Designing an antibody against a thioredoxin-like protein

The target is a thioredoxin-like fold domain-containing protein from Pelotomaculum: MDIKVMGAGCAKCNKLEQMVMEVLADLNERVNVSHVRDFKEIASYGILRTPALIINGQVKLTGMVPPKEKLKEIITSEMTKRG

The starting antibody Fv, with its heavy and light chains each numbered sequentially, is: VH: QVQLPESGPRLVKPSETLSLTCSVSGESISSEYSLWTWIRQHPGKGLEWIGNILGTGLTAYSPSLKTRLTISIDTSKNQFYLRLNSATAADTAVYYCAREASDTPEGPLDDLPMRVWGQGTTVTVSS VL: DIVMTQSPLSLPVTPGEPASISCRSSQSLLDDDILVDRDWYLQKPGQSPQLLIYLDSNRESGVPDRFSGSGSGTYFTLKISRVEAEDVGVYYCMQAFGETQTFGQGTKVEIK

Co-folded model of the target and the binder:
């Protein structure tokens, strides 16, 4: 599982990254998390509004920091999927 | 100073395509820091977001309009466009273009309120 | 589909009095931890809309400090501490949801 948080490092982007790390700690999971700030890379995913959450190359949300329980649902759902 | 005059036909026949131009001055339309946006206002009613476009050509559309809607950009003319196919009387409105932009240098796609608006152009769809 | 509900829809005021306008999202899943773009716009009679407040509480440059905003969960509020005659018009809330944006119905503020 690969998680990317996208955005230029504003308060919303930092909050989303923090919540992702909190959810992963609550789940006792070791997952690769990166923060993408490059404008061209962000746009290449079809994202107009940041922050955005990408899991395994798929955009899961844009333009918001969701409630922690909703973020946990998204991450947990992706952990149970098999390609 | 950024200005966004709208232009195009004021009368459109039903079933025809509604087409508008927003001419941008005071900033390059290819700026990484702005979204270029269409909004409309029906007679006696409130504002409705139509969609927007980034200087790269990436778009987002209102779900209610997206099957009929095309927003496009021409960076050489510093203009962006609205096309709404199969017009009906329900498309009669004042159409505005706007610039969504952050006030901070940290995030070009972050906190994007509509800071600058055009003067609006009235389009009537009638036979 | 997200609906933004403004209250009140009509607000007659006496100059010098305070005014308050609220906006609520139909998506009740939004809680105190959510951060989204929530803005307030004013359309004065015969004019295009203009930005007043962005991200719940930030005043746009040139907006008088009698305007203030706050938000919590699905609910956000615009306050005018002392209404002036130049403040008449229709006020719109707006909230972004992902890549889409939704305006409220508008609140007409007028001098009584």
């Amino acid at each position: 599982m690969d998680i990317k948080v996208m955005g230029a490092g504003c308060a919303k982007c930092n909050k989303l990254e923090q919540m992702v790390m909190e959810v992963l700690a609550d789940l006792n999971e070791r997952v690769n998390v990166s923060h993408v700030r490059d404008f061209k890379e962000i746009a290449s995913y079809g994202i107009l509004r940041t922050p955005a959450l990408i899991i395994n190359g798929q955009v899961k949300l844009t333009g918001m920091v969701p409630p922690k329980e909703k973020l946990k649902e998204i991450i947990t759902s992706e952990m149970t999927k098999r390609g | 100073q950024v200005q966004l005059p709208e232009s195009g036909p004021r009368l459109v026949k039903p079933s025809e395509t509604l087409s508008l131009t927003c001419s941008v001055s005071g900033e390059s339309i290819s700026s990484e820091y702005s979204l270029w946006t269409w909004i409309r206002q029906h007679p006696g009613k409130g504002l409705e977001w139509i969609g927007n476009i980034l200087g790269t050509g990436l778009t987002a559309y209102s779900p209610s309009l997206k099957t009929r809607l095309t927003i496009s950009i021409d960076t050489s003319k510093n203009q962006f466009y609205l096309r709404l196919n199969s017009a009906t009387a329900a498309d009669t409105a004042v159409y505005y273009c706007a610039r969504e932009a952050s006030d901070t240098p940290e995030g070009p796609l972050d906190d994007l309120p509509m800071r600058v608006w055009g003067q609006g152009t009235t389009v009537t769809v009638s036979s | 589909d997200i609906v933004m509900t403004q209250s009140p829809l009509s607000l007659p005021v006496t100059p010098g009095e305070p005014a308050s306008i609220s906006c609520r999202s139909s998506q009740s899943l939004l809680d105190d931890d959510i951060l989204v773009d929530r803005d307030w716009y004013l359309q004065k009679p015969g004019q295009s809309p203009q930005l007043l407040i962005y991200l719940d509480s930030n005043r746009e440059s040139g907006v008088p400090d009698r305007f203030s905003g706050s938000g919590s969960g699905t609910y956000f509020t615009l306050k005018i501490s002392r209404v002036e005659a130049e403040d008449v018009g229709v006020y719109y809330c707006m909230q972004a949801f992902g890549e889409t944006q939704t305006f409220g119905q508008g609140t007409k503020v007028e001098i009584k």

All the structures and binding outcomes described here are computed predictions, not measurements.

What does heavy D111Y, in CDR-H3, do to the starting design? The mutation is predicted to be neutral. The aspartate only grazes target K12, whereas the tyrosine packs against it, as a ring can along a lysine's hydrocarbon stem. Light chain packing on target K15, R49 and M64 is lost, which may cancel the gain. The starting design remains the parent sequence.

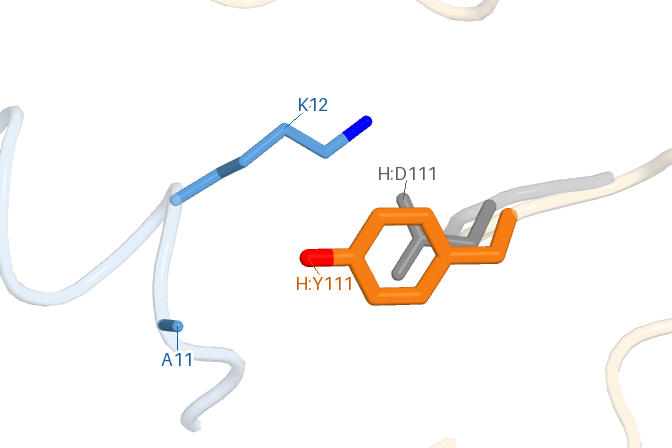
Heavy D111Y is shown near target A11 and K12, with the old side chain in gray, the new one in orange and the target residues in blue. These views use one predicted model apiece and draw its polar contacts as dashes; the text goes by what most predictions agree on, which may be fewer bonds.

How about heavy L35V in CDR-H1, heavy L109I in CDR-H3 and light Q101L in CDR-L3? This step is predicted to be deleterious. Heavy V35 still rests on target L48, but light L101 hardly reaches target R49. Heavy L109 packs on target F39 and L48 and hydrogen bonds to T50 through its backbone, while isoleucine only brushes C10 and T50. Branching closer to the backbone may fit this loop poorly.

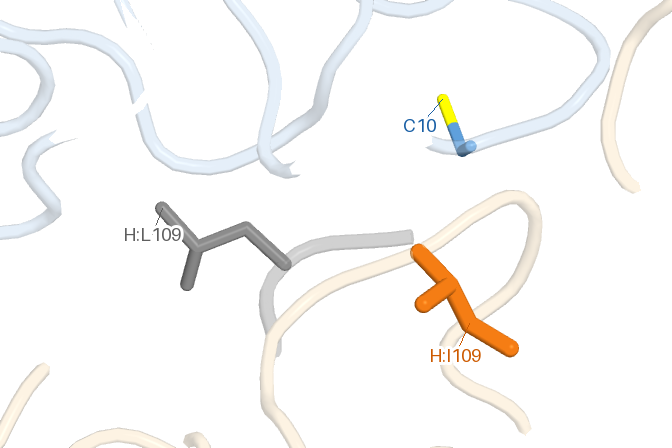
Heavy L109I appears beside target C10, with the old binder laid onto the new pose.

What happens with light Q101L alone? It is predicted to stabilize the complex, and it joins the parent sequence. Leucine gives up the glutamine's hydrogen bond to target R49 but still packs against that residue, perhaps suiting the arginine's nonpolar stem. This points to the heavy chain mutations as the trouble in the previous step.

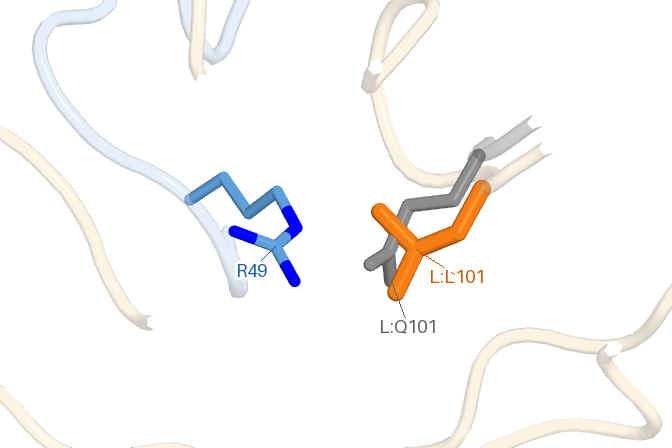
Light Q101L is shown with target R49.

What if heavy L112A in CDR-H3 is combined with light E99Y and the reversion L101Q in CDR-L3? The variant is expected to be a weaker binder. Light E99 hydrogen bonds to target T62 and the backbone of L48 and R49, and tyrosine trades that network for a bond to the G46 backbone and packing on G46 and T62. Light Q101 and heavy A112 only skim target R49. Undoing the leucine probably accounts for some of the loss.

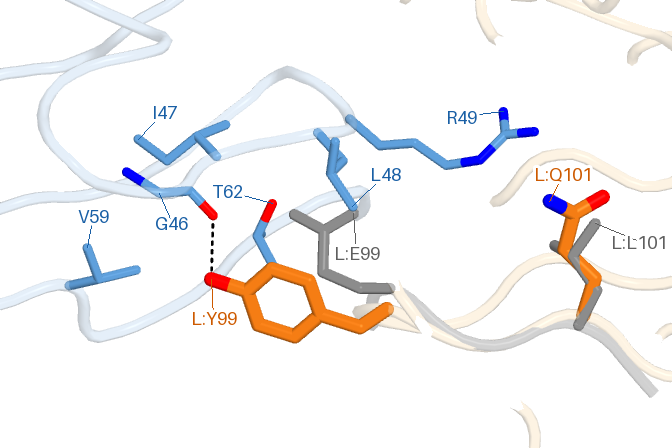
Light E99Y and L101Q are shown among target G46, L48, R49 and T62.

How do heavy L54F in CDR-H2 and heavy E100L and L112F in CDR-H3 fare? They are predicted to destabilize the complex severely. The variant has no reliable modelled pose, so its contacts are unknown. In the parent sequence, heavy L54 lies against target F39 and L48, and heavy E100 forms a salt bridge with target R49. Removing that charge while adding bulky rings is a plausible cause.

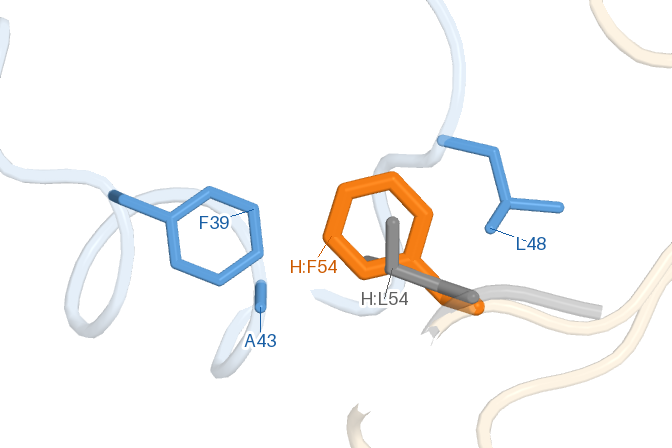
Heavy L54F is shown near target F39, A43 and L48, with the variant laid onto the earlier design's pose.

What about heavy L35V and L112F together with heavy A60H in CDR-H2? The combination is predicted to be deleterious. Locally it looks reasonable: the valine and phenylalanine both pack on target L48, and the histidine gains a hydrogen bond to the target G46 backbone. However, heavy L54 comes off target F39 and heavy L58 off target L48, suggesting that the larger side chains displace their neighbours.

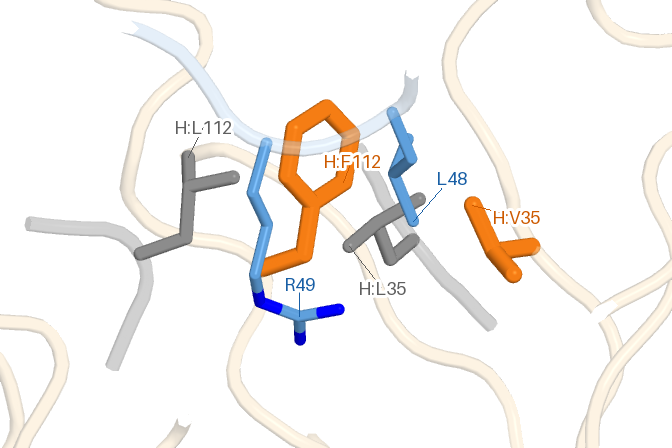
Heavy L112F and L35V are drawn with target L48 and R49.

What comes of heavy L54S, heavy L109W and, in CDR-L1, light L35K? A weaker binder is expected. The tryptophan finds target F39, but the small serine loses the leucine's packing on F39 and L48. Light L35 packs on target K12, K15 and V65 and pairs backbone to backbone with V65. Its replacement barely reaches K12, possibly because a lysine is repelled by the target's lysines.

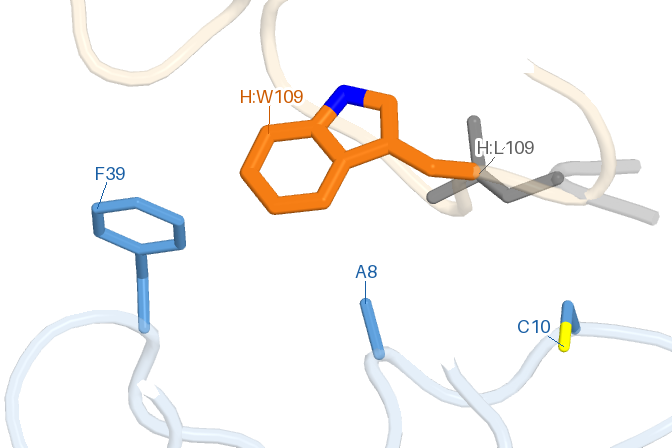
Heavy L109W is shown with target A8, C10 and F39.

How does the complex respond to heavy D111E with light A96F and L101I in CDR-L3? This step is predicted to destabilize it. The glutamate only grazes target K12, and the phenylalanine keeps the alanine's contact with target R49 while adding G63. The isoleucine, though, loses the leucine's packing on R49, so shape may matter here as much as hydrophobicity.

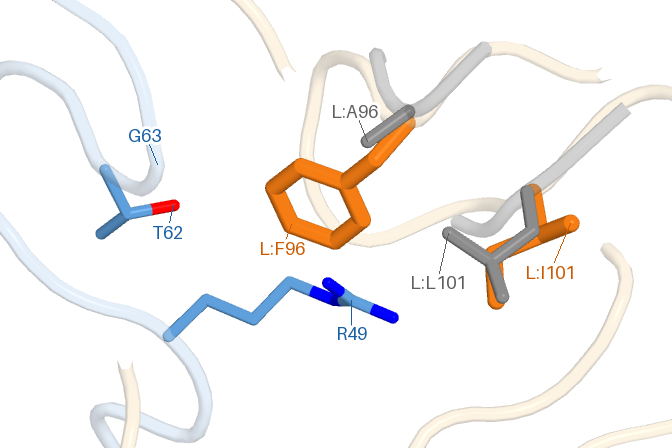
Light A96F and L101I appear with target R49, T62 and G63.

What do light V36T in CDR-L1, L55V in CDR-L2 and L101R do together? They are predicted to be strongly deleterious. The threonine loses the valine's packing on target M64, and light V55 no longer even brushes target K12. Light R101 still packs on target R49, but it brings like charges close together, which is likely to be costly.

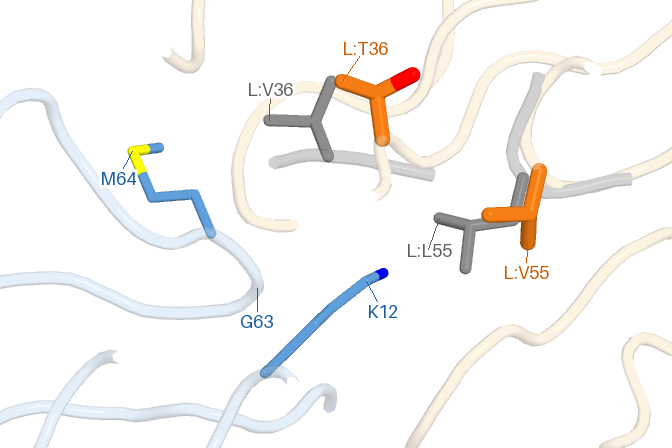
Light V36T and L55V are shown with target K12, G63 and M64.

And light L101D, along with heavy L35H and light D37T in CDR-L1? The result is expected to be a much weaker binder. The new aspartate forms a salt bridge with target R49, and the histidine adds a hydrogen bond to the target L48 backbone. Against that, light D37's salt bridges to target K12 and R49 shrink to a hydrogen bond with K12. The new polar contacts may not repay that loss and the cost of shedding water.

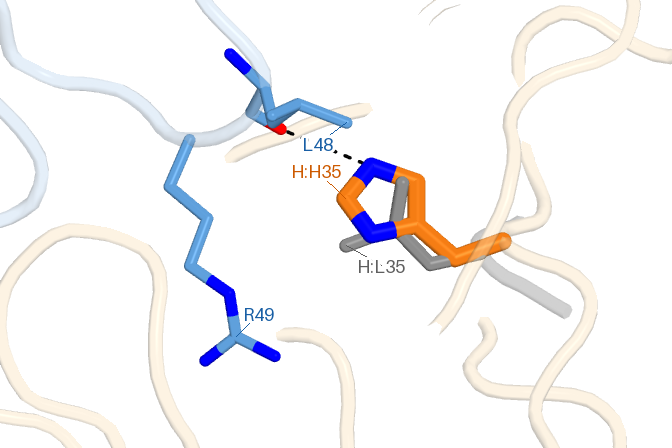
Heavy L35H is drawn beside target L48 and R49.

What is the effect of heavy T56V in CDR-H2, heavy G107R in CDR-H3 and light E99Q? This step is predicted to be beneficial, and all three mutations enter the parent sequence. Valine keeps the threonine's contact with target F39 using a wholly nonpolar side chain. Arginine packs on target C10, where glycine has no lasting contact. Glutamine preserves the glutamate's hydrogen bonds without its charge and adds packing on target T62. Any of these could contribute, even as light L101 eases off target R49.

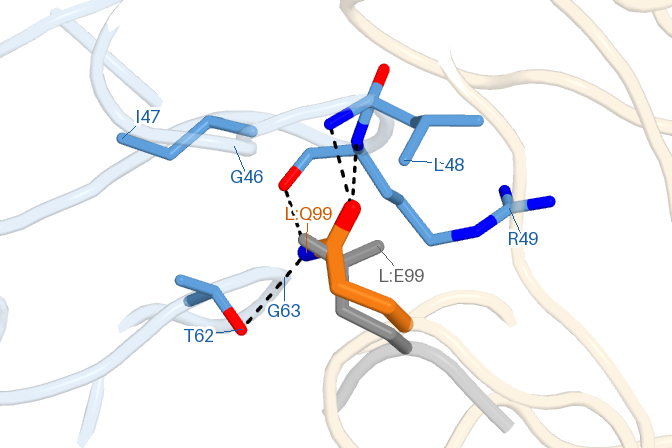
Light E99Q is shown among target G46, L48, R49 and T62.

Where do heavy L109N, light L35W and light D37E lead? They are predicted to destabilize the complex. The tryptophan keeps the backbone bond to target V65 but loses K15. The asparagine gives up the leucine's contacts with target F39 and T50, and the glutamate makes neither of the aspartate's salt bridges to target K12 and R49. Keeping the charge is apparently not enough when the length changes.

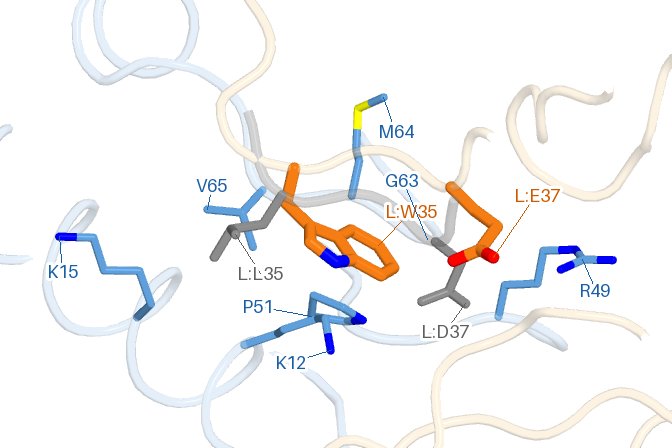
Light L35W and D37E appear with target K12, K15, R49 and V65.

What about heavy S31N in CDR-H1 with heavy D103Y and T104E in CDR-H3? The set is predicted to be neutral, so the parent sequence stays. None of the original residues has a persistent contact with the target, and of the replacements only the tyrosine makes one, on target A8. These positions seem peripheral.

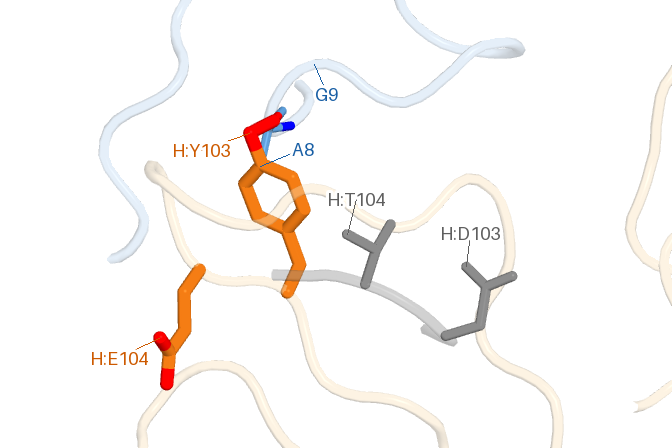
Heavy D103Y and T104E are shown near target A8 and G9, with the old binder laid onto the new pose.

What does heavy S31N do by itself? Predicted binding is essentially unchanged, and the mutation is not kept. Some contacts shift elsewhere, but neither serine nor asparagine engages the target, which fits a position outside the interface.

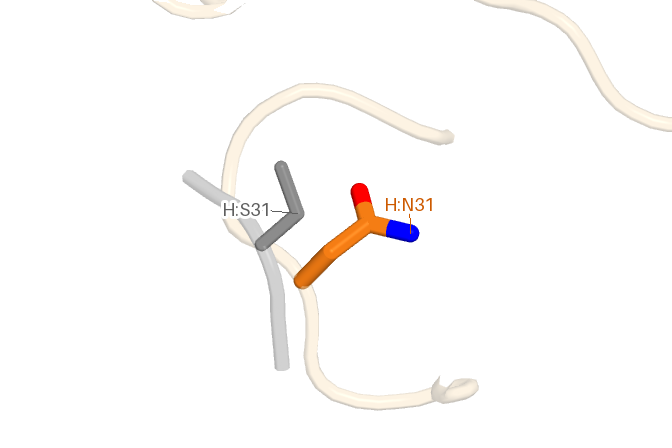
Heavy S31N is shown with no target residue close enough to draw.

How do heavy L35Y, heavy D110Y in CDR-H3 and light Q99G work out? A far weaker binder is expected, with a pose too uncertain to interpret. In the parent sequence, heavy L35 sits on target L48, heavy D110 contacts target K12, and light Q99 hydrogen bonds to target L48, R49 and T62. The tyrosines may crowd the interface, while glycine has no side chain to offer.

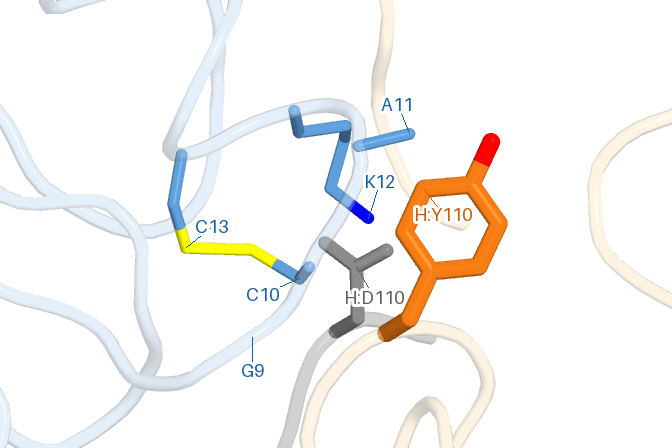
Heavy D110Y is drawn with target G9, C10, A11, K12 and C13.

What follows from heavy V56G with light L35G and V36K? This step is predicted to be deleterious. Heavy G56 loses target F39, light G35 loses both the packing and the backbone bond at target V65, and light K36 leaves target M64. Each mutation removes a hydrophobic contact, which probably explains the decline.

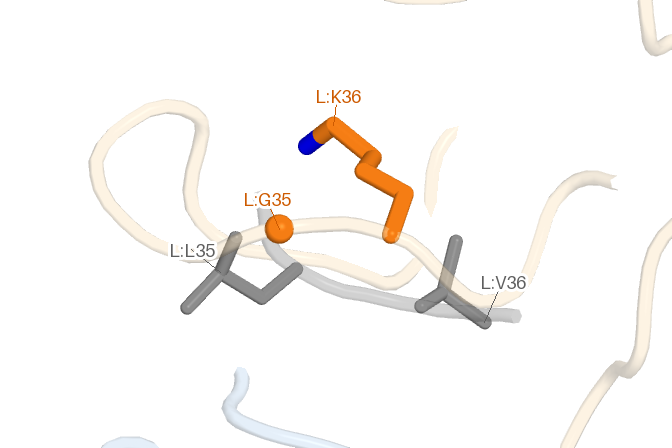
Light L35G and V36K are shown with the old binder laid onto the new pose and no target residue near enough to draw.

What if light D31T and L35H in CDR-L1 are paired with light G98I in CDR-L3? They are predicted to destabilize the complex greatly. The threonine loosens the contact with target P67, and the histidine holds target K12 and V65 but not K15. The isoleucine only skims target T62, while neighbouring light Q99 loses its hold on target R49. Replacing a flexible glycine may distort the loop, though the contacts alone do not explain so large a drop.

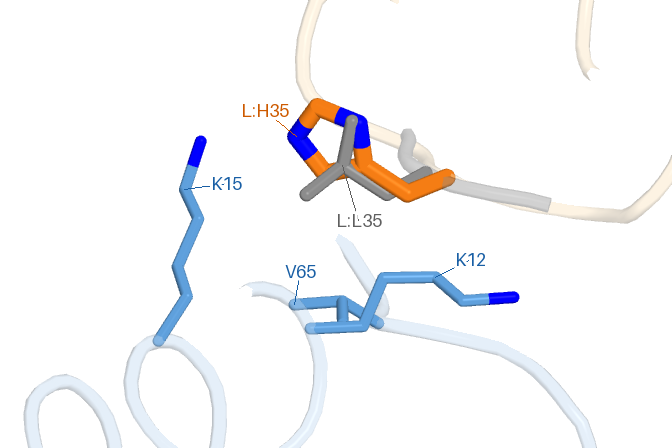
Light L35H appears with target K12, K15 and V65.

How do heavy L58V in CDR-H2 and heavy T104N and P113I in CDR-H3 fare? The variant is expected to be a stronger binder and becomes the parent sequence. The valine keeps target A43, G46 and L48 but loses I47, and the other two positions make no lasting target contact before or after. The benefit may therefore be indirect, through a resettled CDR-H3: heavy R107, P108 and D110 gain packing on target G9, F39 and A8, respectively.

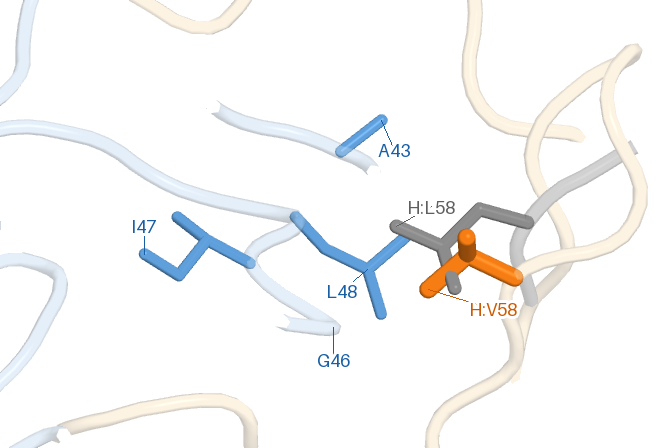
Heavy L58V is shown with target A43, G46, I47 and L48.

That design is the best overall, carrying heavy T56V, L58V, T104N, G107R and P113I with light E99Q and Q101L. It is expected to be a far stronger binder than the starting design, although its modelled interface is only moderately confident.

Its sequence is: VH: QVQLPESGPRLVKPSETLSLTCSVSGESISSEYSLWTWIRQHPGKGLEWIGNILGVGVTAYSPSLKTRLTISIDTSKNQFYLRLNSATAADTAVYYCAREASDNPERPLDDLIMRVWGQGTTVTVSS VL: DIVMTQSPLSLPVTPGEPASISCRSSQSLLDDDILVDRDWYLQKPGQSPQLLIYLDSNRESGVPDRFSGSGSGTYFTLKISRVEAEDVGVYYCMQAFGQTLTFGQGTKVEIK

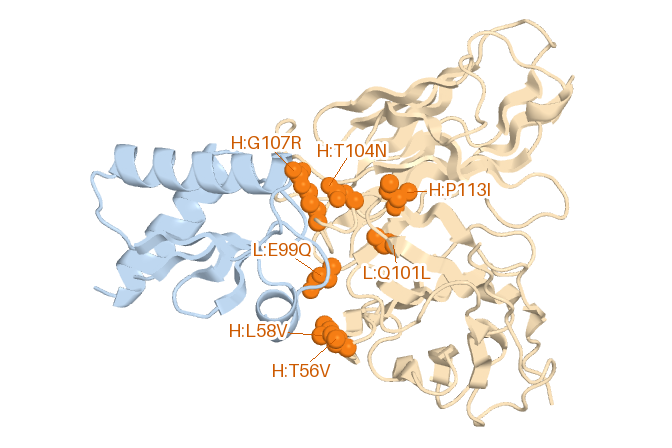
The whole final complex is shown with the target in pale blue, the binder in pale orange and the side chains that differ from the start as orange spheres.

So what does this target want from a binder? The predictions favor moderately sized aliphatic side chains over the patch around target F39 and L48, supplied by heavy L35, L54, V58 and L109. They also favor keeping leucine at heavy 109 and light 35, whose backbones hydrogen bond to target T50 and V65. Heavy R107 and D110 cover the target loop from A8 to C10, and light Q99 offers a neutral amide to the target backbone around G46 and L48.

For the target's positive charges, the favored arrangement has heavy E100 meeting R49, and light D37 and heavy D111 meeting K12. Leucine at light 101 packs against target R49 and is the only mutation predicted to help in a test on its own. The warnings come from combined mutations and so are less certain, but the predictions argue against either charge at light 101, replacing heavy E100 or light D37, crowding target L48 with rings, and stripping the hydrophobic side chains from light 35 and 36.